Biochemist: The target is a phage tail protein, possibly just one domain of it: MTERTLADADPVSELLAWLQQSTGVADALGGPGRVSGIPEAPWPHLVVTHGPGGDLRDLTWATSPEVTLELHGDPGGWPGRAELRRILLLCATAAKKVVEAPHVPGLPVISGIAPSGTLIWSPLVDGQPRWILTLAVTIHP

The starting minibinder is: SEEAERAMMARIYQELEAQERELRRRMREEGREGDPELNELLRMTADALEKYRESGGNLTEQERGLMQRLNIALTFILSQ

This is the structural model for those sequences.
């Protein structure tokens, strides 16, 4: 029953919870409830997942795991590409603020967040707008 | 918006009050009243709740961030 501790929380779980409670993110997305681990309406929707090289299988040697932010727009193409990009950058700025938050017992310490790649325009097969940004996270148990 | 922020922090405030009570209760049941990490977490939570009450919810960005992180930590701990 008590096999799980906050020391087992990964950076995706922590950043997801942080961004879900960010009013700046909710305002930029147009409402609450638009941040999760899967893409879903209402749009725009921010998806927070493991980066390409930072899944849980790398826990034993990963010192800077990666977290991917995916911002999905409305399938009808609104907001436009440039505005959707601006929204994702606001979400990334909100993510970086976790570094400045006071330390709390029981949560891993995130001491750094930096882009690990470029912003990527990557619409879905059906044309739904999507921007992707991967962050390198410095985290201490 | 200001309205969304106020609603979020009010929700977090109410959750933290319940979480503080439940953690104290669980610590007594499990004989963990001496756990220094849990006691520090409780002290920080009580202090944050008092600051919220004293300010009428008018918190700095850092104070809001602290309440948010405390809520996350207590949620994980109490979900065990």

Structural biologist: All structures and binding effects here are computed, not measured.

Biochemist: Suppose I claim that the binder substitution A73I would impair recognition of the target. True?

Structural biologist: True, recognition is predicted to suffer. A73, in the binder's third helix, rests against target L107. With isoleucine there is no reliable bound pose, which suggests little room for a branched side chain. We keep alanine.

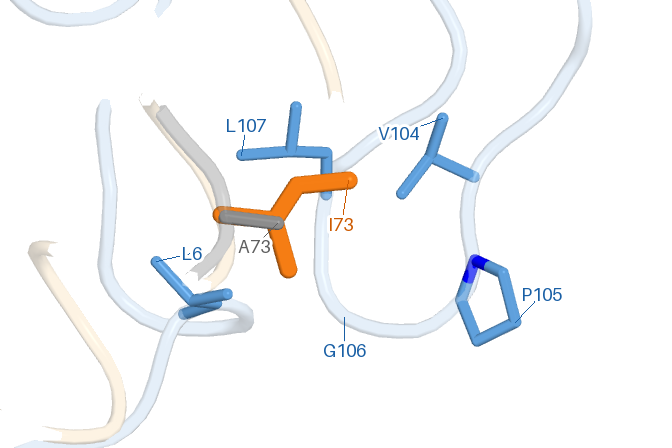
A73I overlaid on the earlier pose near target V104 and L107, with the old side chain gray, the new one orange and target residues blue. The close-ups each come from a single predicted structure, whose polar contacts are dashed; some don't hold up in repeat predictions, and the text doesn't count them.

Biochemist: Does A73F render the binder less effective?

Structural biologist: Yes, less effective in the prediction. Alanine's contact with target L107 again gives way to an uncertain pose. A flat ring offers more hydrophobic surface, but probably cannot fit where a methyl group sits.

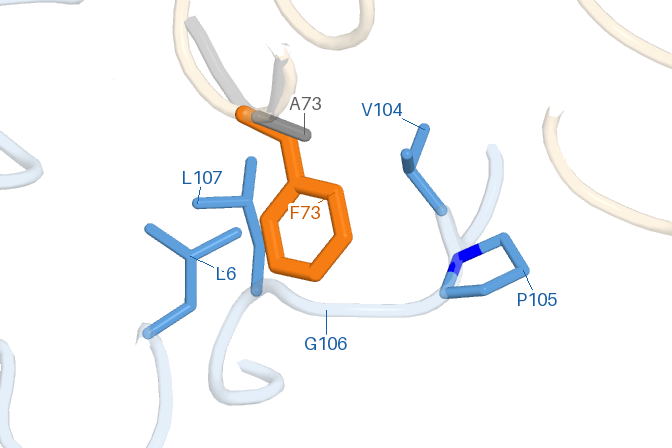
A73F overlaid on the earlier pose near target L6, V104 and L107.

Biochemist: Does E37D make a better or a worse binder?

Structural biologist: A better one, as modelled, and it becomes the parent. In the binder's second helix, E37 lies against target P105 and hydrogen-bonds to the backbone of G106. The shorter aspartate only grazes target T2 and P105, while binder E61 comes near the like-charged target E100. These contacts do not explain the gain.

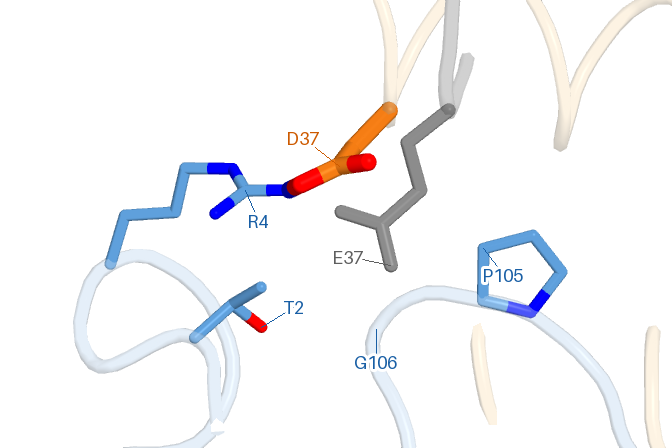
E37D with target T2, R4, P105 and G106.

Biochemist: Is binding enhanced by E61L?

Structural biologist: No, it is predicted to be greatly diminished. Leucine removes the apparent repulsion between E61, in the binder's third helix, and target E100, yet no dependable pose emerges. That proximity is evidently a poor guide to what the position needs.

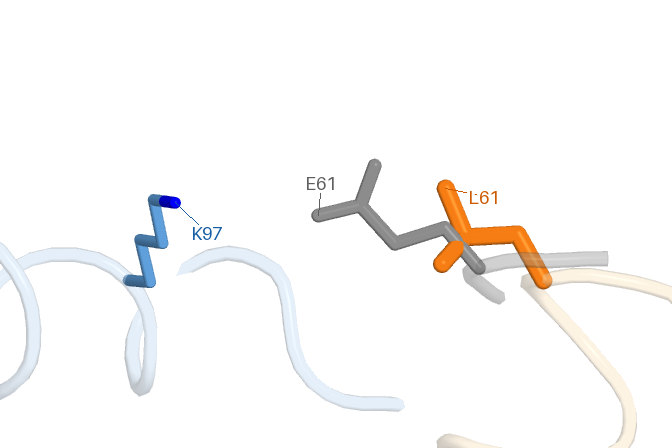
E61L with target K97.

Biochemist: Does E61K make the binder stickier?

Structural biologist: No, the computation makes it less sticky. Lysine could in principle pair with target E100, but finds no lasting partner. Binder M44 loses target V104, binder Q68 loses W18, and binder R69 moves its hydrogen bonding from the backbone of P108 to that of P102. Since both replacements lose ground, the glutamate may suit the nearby target K97, and it stays.

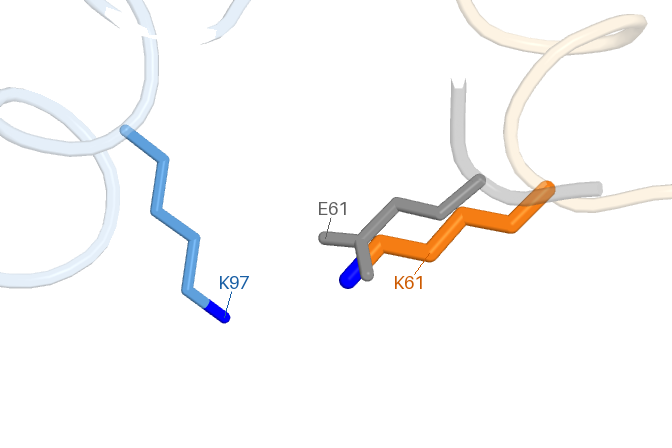
E61K with target K97.

Biochemist: A73L would impair recognition. Is that true?

Structural biologist: True, and severely, by prediction. The alanine touches target L107, whereas the leucine variant has no convincing pose. With isoleucine, phenylalanine and leucine all disfavored, I infer that the helix needs a small residue here to lie close to the target.

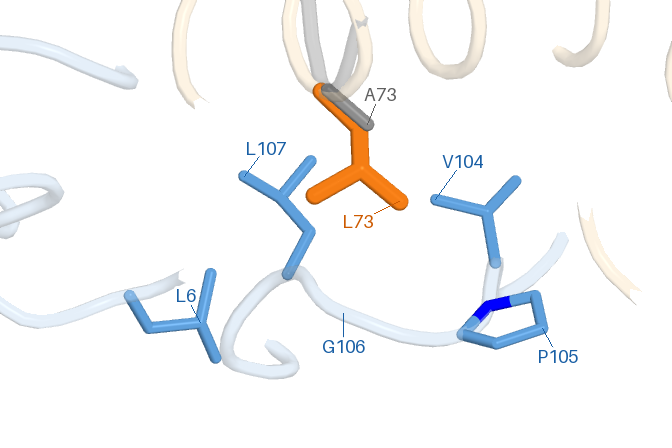
A73L overlaid on the earlier pose near target V104, P105 and L107.

Biochemist: Is the binder less effective with I72V?

Structural biologist: Yes, we expect it to be far less effective. Binder I72 nestles among A17, W18 and Q21 of a target helix and L107 of a target loop. Valine is just one carbon smaller, yet the pose becomes unreliable. Isoleucine's full length probably fills the space between them, so it remains.

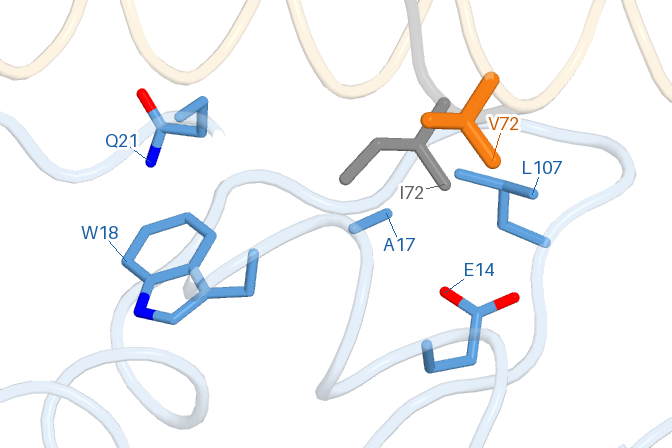
I72V with target A17, W18, Q21 and L107.

Biochemist: How would you assess R69K, better or worse?

Structural biologist: Much better, according to the prediction. R69, in the binder's third helix, forms a salt bridge with target E14 and lies against W18, A101, V104 and L107. Lysine preserves all that, but hydrogen-bonds to the backbone of target P102 instead of P108.

Elsewhere, binder D35, P36 and D37 engage target T5, while binder M44 leaves P105 and binder Q68 loses its hydrogen bond to Q21. The slimmer cation may let the whole binder seat more favorably. This is the new parent.

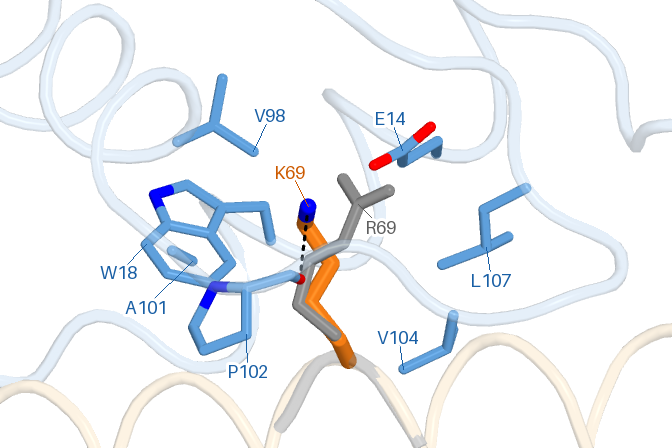
R69K with target E14, W18, P102, V104 and L107.

Biochemist: Does E5Q + L38I enhance binding?

Structural biologist: No, modelled binding is diminished. E5, in the binder's first helix, hydrogen-bonds to target T23, whereas glutamine merely rests against it. L38, in the second helix, contacts target L6, which isoleucine hardly reaches. Binder P36 and D37 also let go of target T5, despite some gains at Q21 and P105. Either substitution could be responsible, and neither is kept.

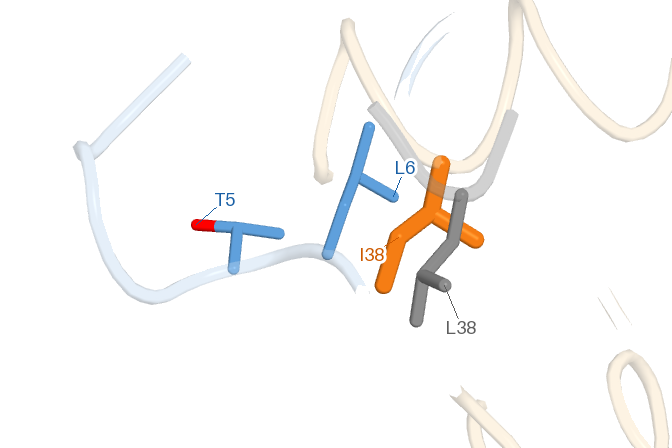
L38I with target T5 and L6.

Biochemist: Is the binder stickier with E5R alone?

Structural biologist: No, it is predicted to be far less sticky. Arginine touches target T23 without the glutamate's hydrogen bond. Binder A4 loses T23 too, and binder D35 and P36 lose T5. New contacts, including a salt bridge from binder E61 to target K97, do not compensate. Both replacements of E5 drop that hydrogen bond, so the carboxylate may help position the first helix.

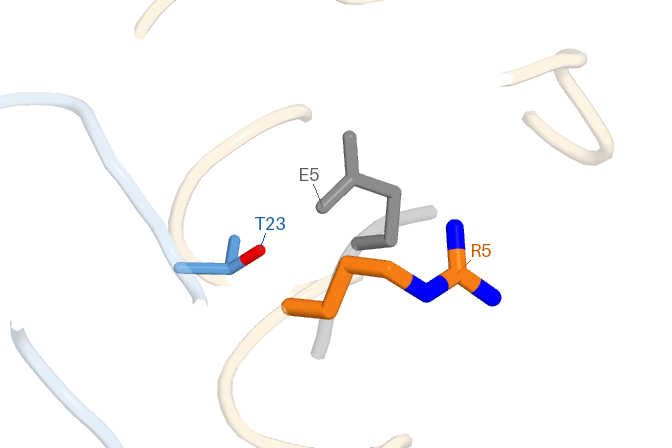
E5R with target T23.

Biochemist: True or false: L41Y + F76Y would impair recognition?

Structural biologist: True, the predicted impairment is large. At position 41 in the binder's second helix, tyrosine extends leucine's contact with target P105 to V104 and adds a hydrogen bond to the P105 backbone. But binder F76 lies across target A9, S13, E14 and L107, and tyrosine retains only A9. Contacts with target T5 and T23 are also lost. The hydroxyl at 76 may be hard to accommodate, though this step cannot separate the two substitutions.

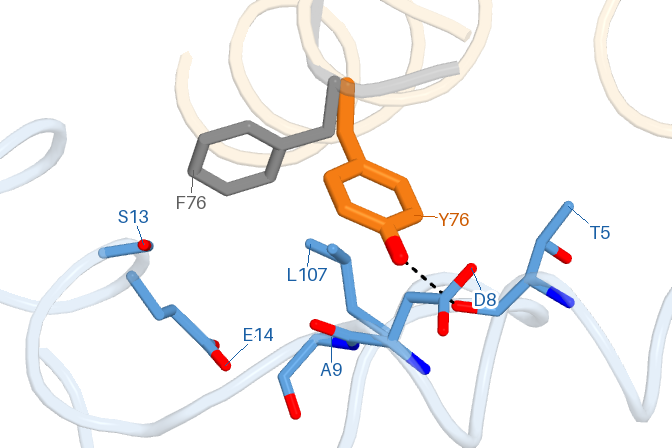
F76Y with target A9, S13, E14 and L107.

Biochemist: Does L49M + Q68R leave the binder less effective?

Structural biologist: No, more effective in the model, and both carry forward in the parent. Binder position 49 has no persistent target contact with either residue. Binder Q68 lies against target W18 and Q21. Arginine keeps that packing and adds hydrogen bonds to Q21 and the W18 backbone, as suits a long side chain rich in donors. Binder E61 also ceases to crowd target E100. Arginine is the more visible explanation, but neither substitution is tested alone.

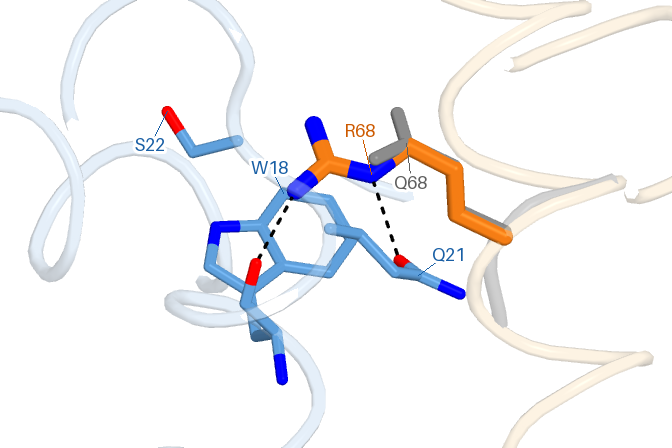
Q68R with target W18, Q21 and S22.

Biochemist: Would L66D give a better binder or a worse one?

Structural biologist: A far worse one, computationally. L66, in the binder's third helix, sits against the ring of target P102, and with aspartate no trustworthy pose appears. A short, charged side chain is presumably a poor match for that nonpolar surface.

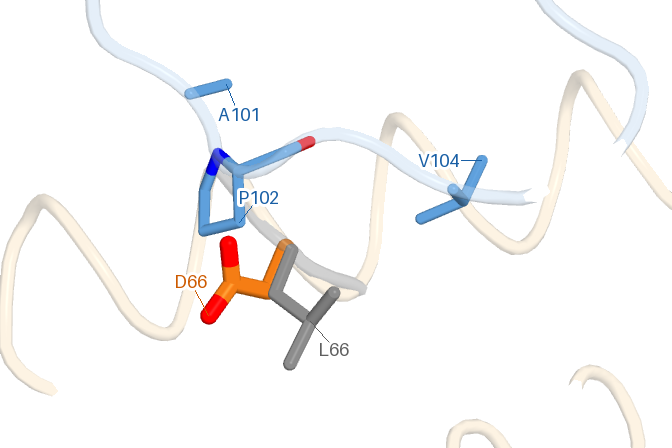
L66D overlaid on the earlier pose near target A101, P102 and V104.

Biochemist: Is binding enhanced in the K69P variant?

Structural biologist: No, predicted binding falls sharply. Binder K69 pairs with target E14, hydrogen-bonds to the P102 backbone and packs among W18, A101, V104 and L107. The proline variant has no credible pose. Proline lacks both the charge and the reach, and probably distorts the helix as well.

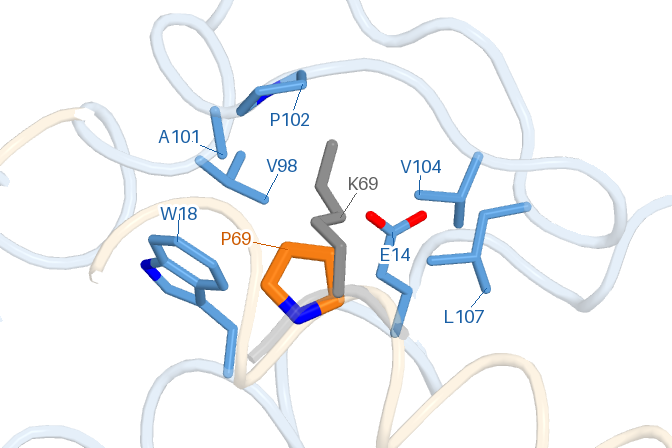
K69P overlaid on the earlier pose near target E14, W18, P102 and L107.

Biochemist: Does R32K + K69L make it stickier?

Structural biologist: No, much less sticky, as computed. Binder R32, in a loop, only brushes target T5, and lysine makes no sustained contact. Leucine at 69 still touches target E14, W18, V104 and L107, but forfeits the salt bridge and the hydrogen bond to P102. Binder D35, D37 and R68 lose contacts too. I suspect nonpolar packing alone is insufficient at 69, although R32K may contribute.

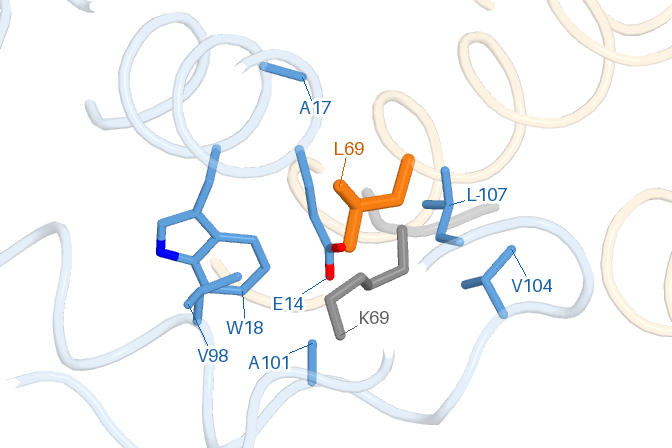
K69L with target E14, W18, V104 and L107.

Biochemist: L66W would impair recognition. True?

Structural biologist: True, in the prediction. Tryptophan contacts target P102 as leucine does, but binder K69 shifts its hydrogen bond from the P102 backbone to that of V98. Binder R68 loses its backbone hydrogen bond to target Q21, and binder I72 loses E14. The bulky ring may displace the helix. Taken with aspartate, this points to a medium-sized hydrophobic residue, and leucine stays.

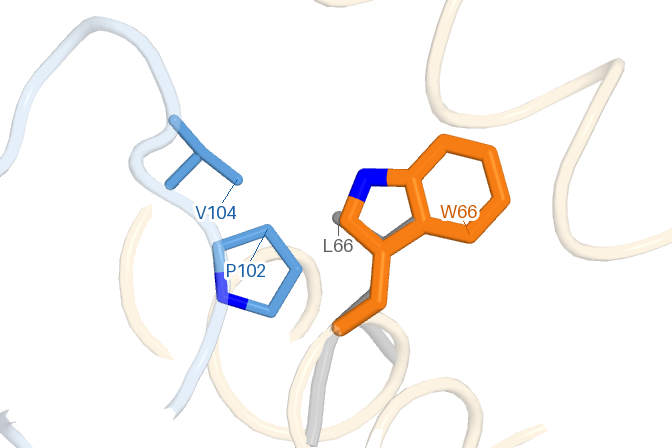
L66W with target P102 and V104.

Biochemist: Does L41Y + G65R render the binder less effective?

Structural biologist: Yes, the predicted loss is large. In the parent, binder L41 skims target V104 and P105, and binder G65 skims W18, A101 and P102. With both enlarged, the pose is unresolved. Glycine may permit a close approach that arginine blocks, but L41Y belongs to another unfavorable pair as well, so the blame cannot be assigned.

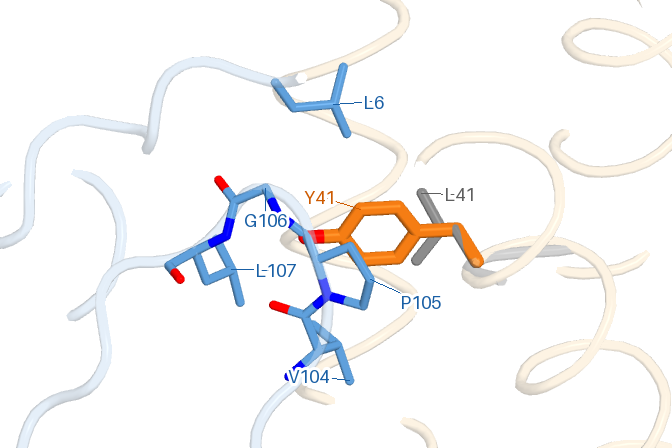
L41Y overlaid on the earlier pose near target V104, P105 and L107.

Biochemist: And L70I, a better or a worse binder?

Structural biologist: Neither, it is predicted to stay comparable. Both side chains pack against target V104 from the binder's third helix, and binder K69 gains a hydrogen bond to the backbone of target A101. The site seems to tolerate either branching pattern. The parent is unchanged.

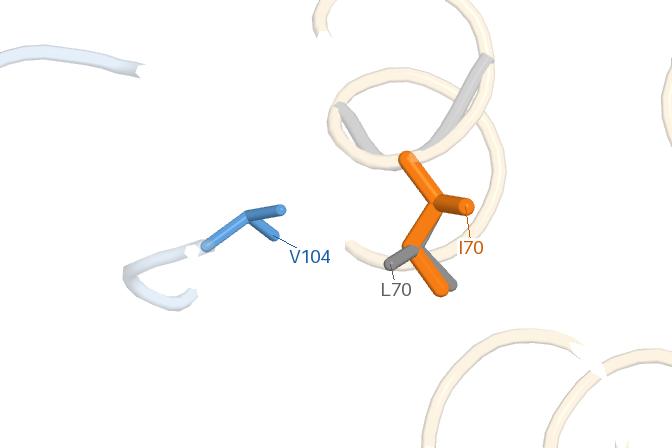
L70I with target V104.

Biochemist: Which design is best overall?

Structural biologist: The one carrying E37D + L49M + Q68R + K at position 69 from R69K. It is predicted to bind far better than the start, with a confidently modelled interface. Its sequence is: SEEAERAMMARIYQELEAQERELRRRMREEGREGDPDLNELLRMTADAMEKYRESGGNLTEQERGLMRKLNIALTFILSQ

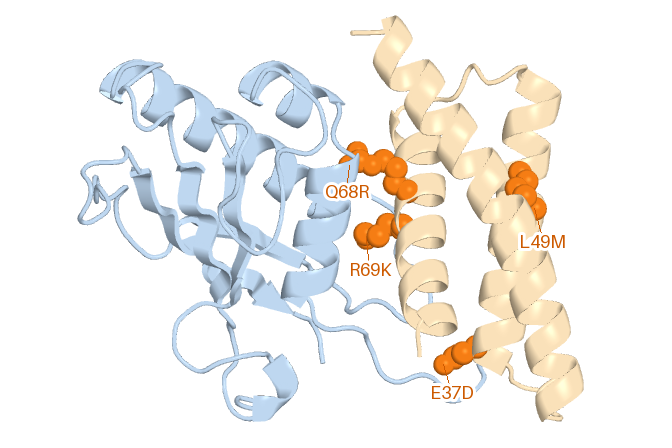
The whole final complex, with the target pale blue, the binder pale orange and side chains that differ from the start as orange spheres.

Biochemist: What does this target want from a binder?

Structural biologist: The predictions favor a helix fitted closely between the target's E14 to Q21 helix and its A101 to L107 loop. At binder position 69 they prefer lysine, which combines nonpolar packing with a charge for target E14. They favor isoleucine at 72, beside target W18, and a small alanine at 73, against L107. A medium hydrophobic side chain suits 66, on target P102, and either leucine or isoleucine suits 70, on V104. Arginine at 68 and phenylalanine at 76 look useful, though that evidence comes from paired substitutions.

Around this core, the models favor aspartate at binder position 37, by target T5 and L6, glutamate at 5, by target T23, and glutamate at 61. They argue against enlarging 73, shortening 72, putting aspartate or tryptophan at 66, and giving up the positive charge at 69. Leucine at 41 and glycine at 65 are the cautious choices, since the variants that enlarge them, always alongside another change, are predicted to bind much less well.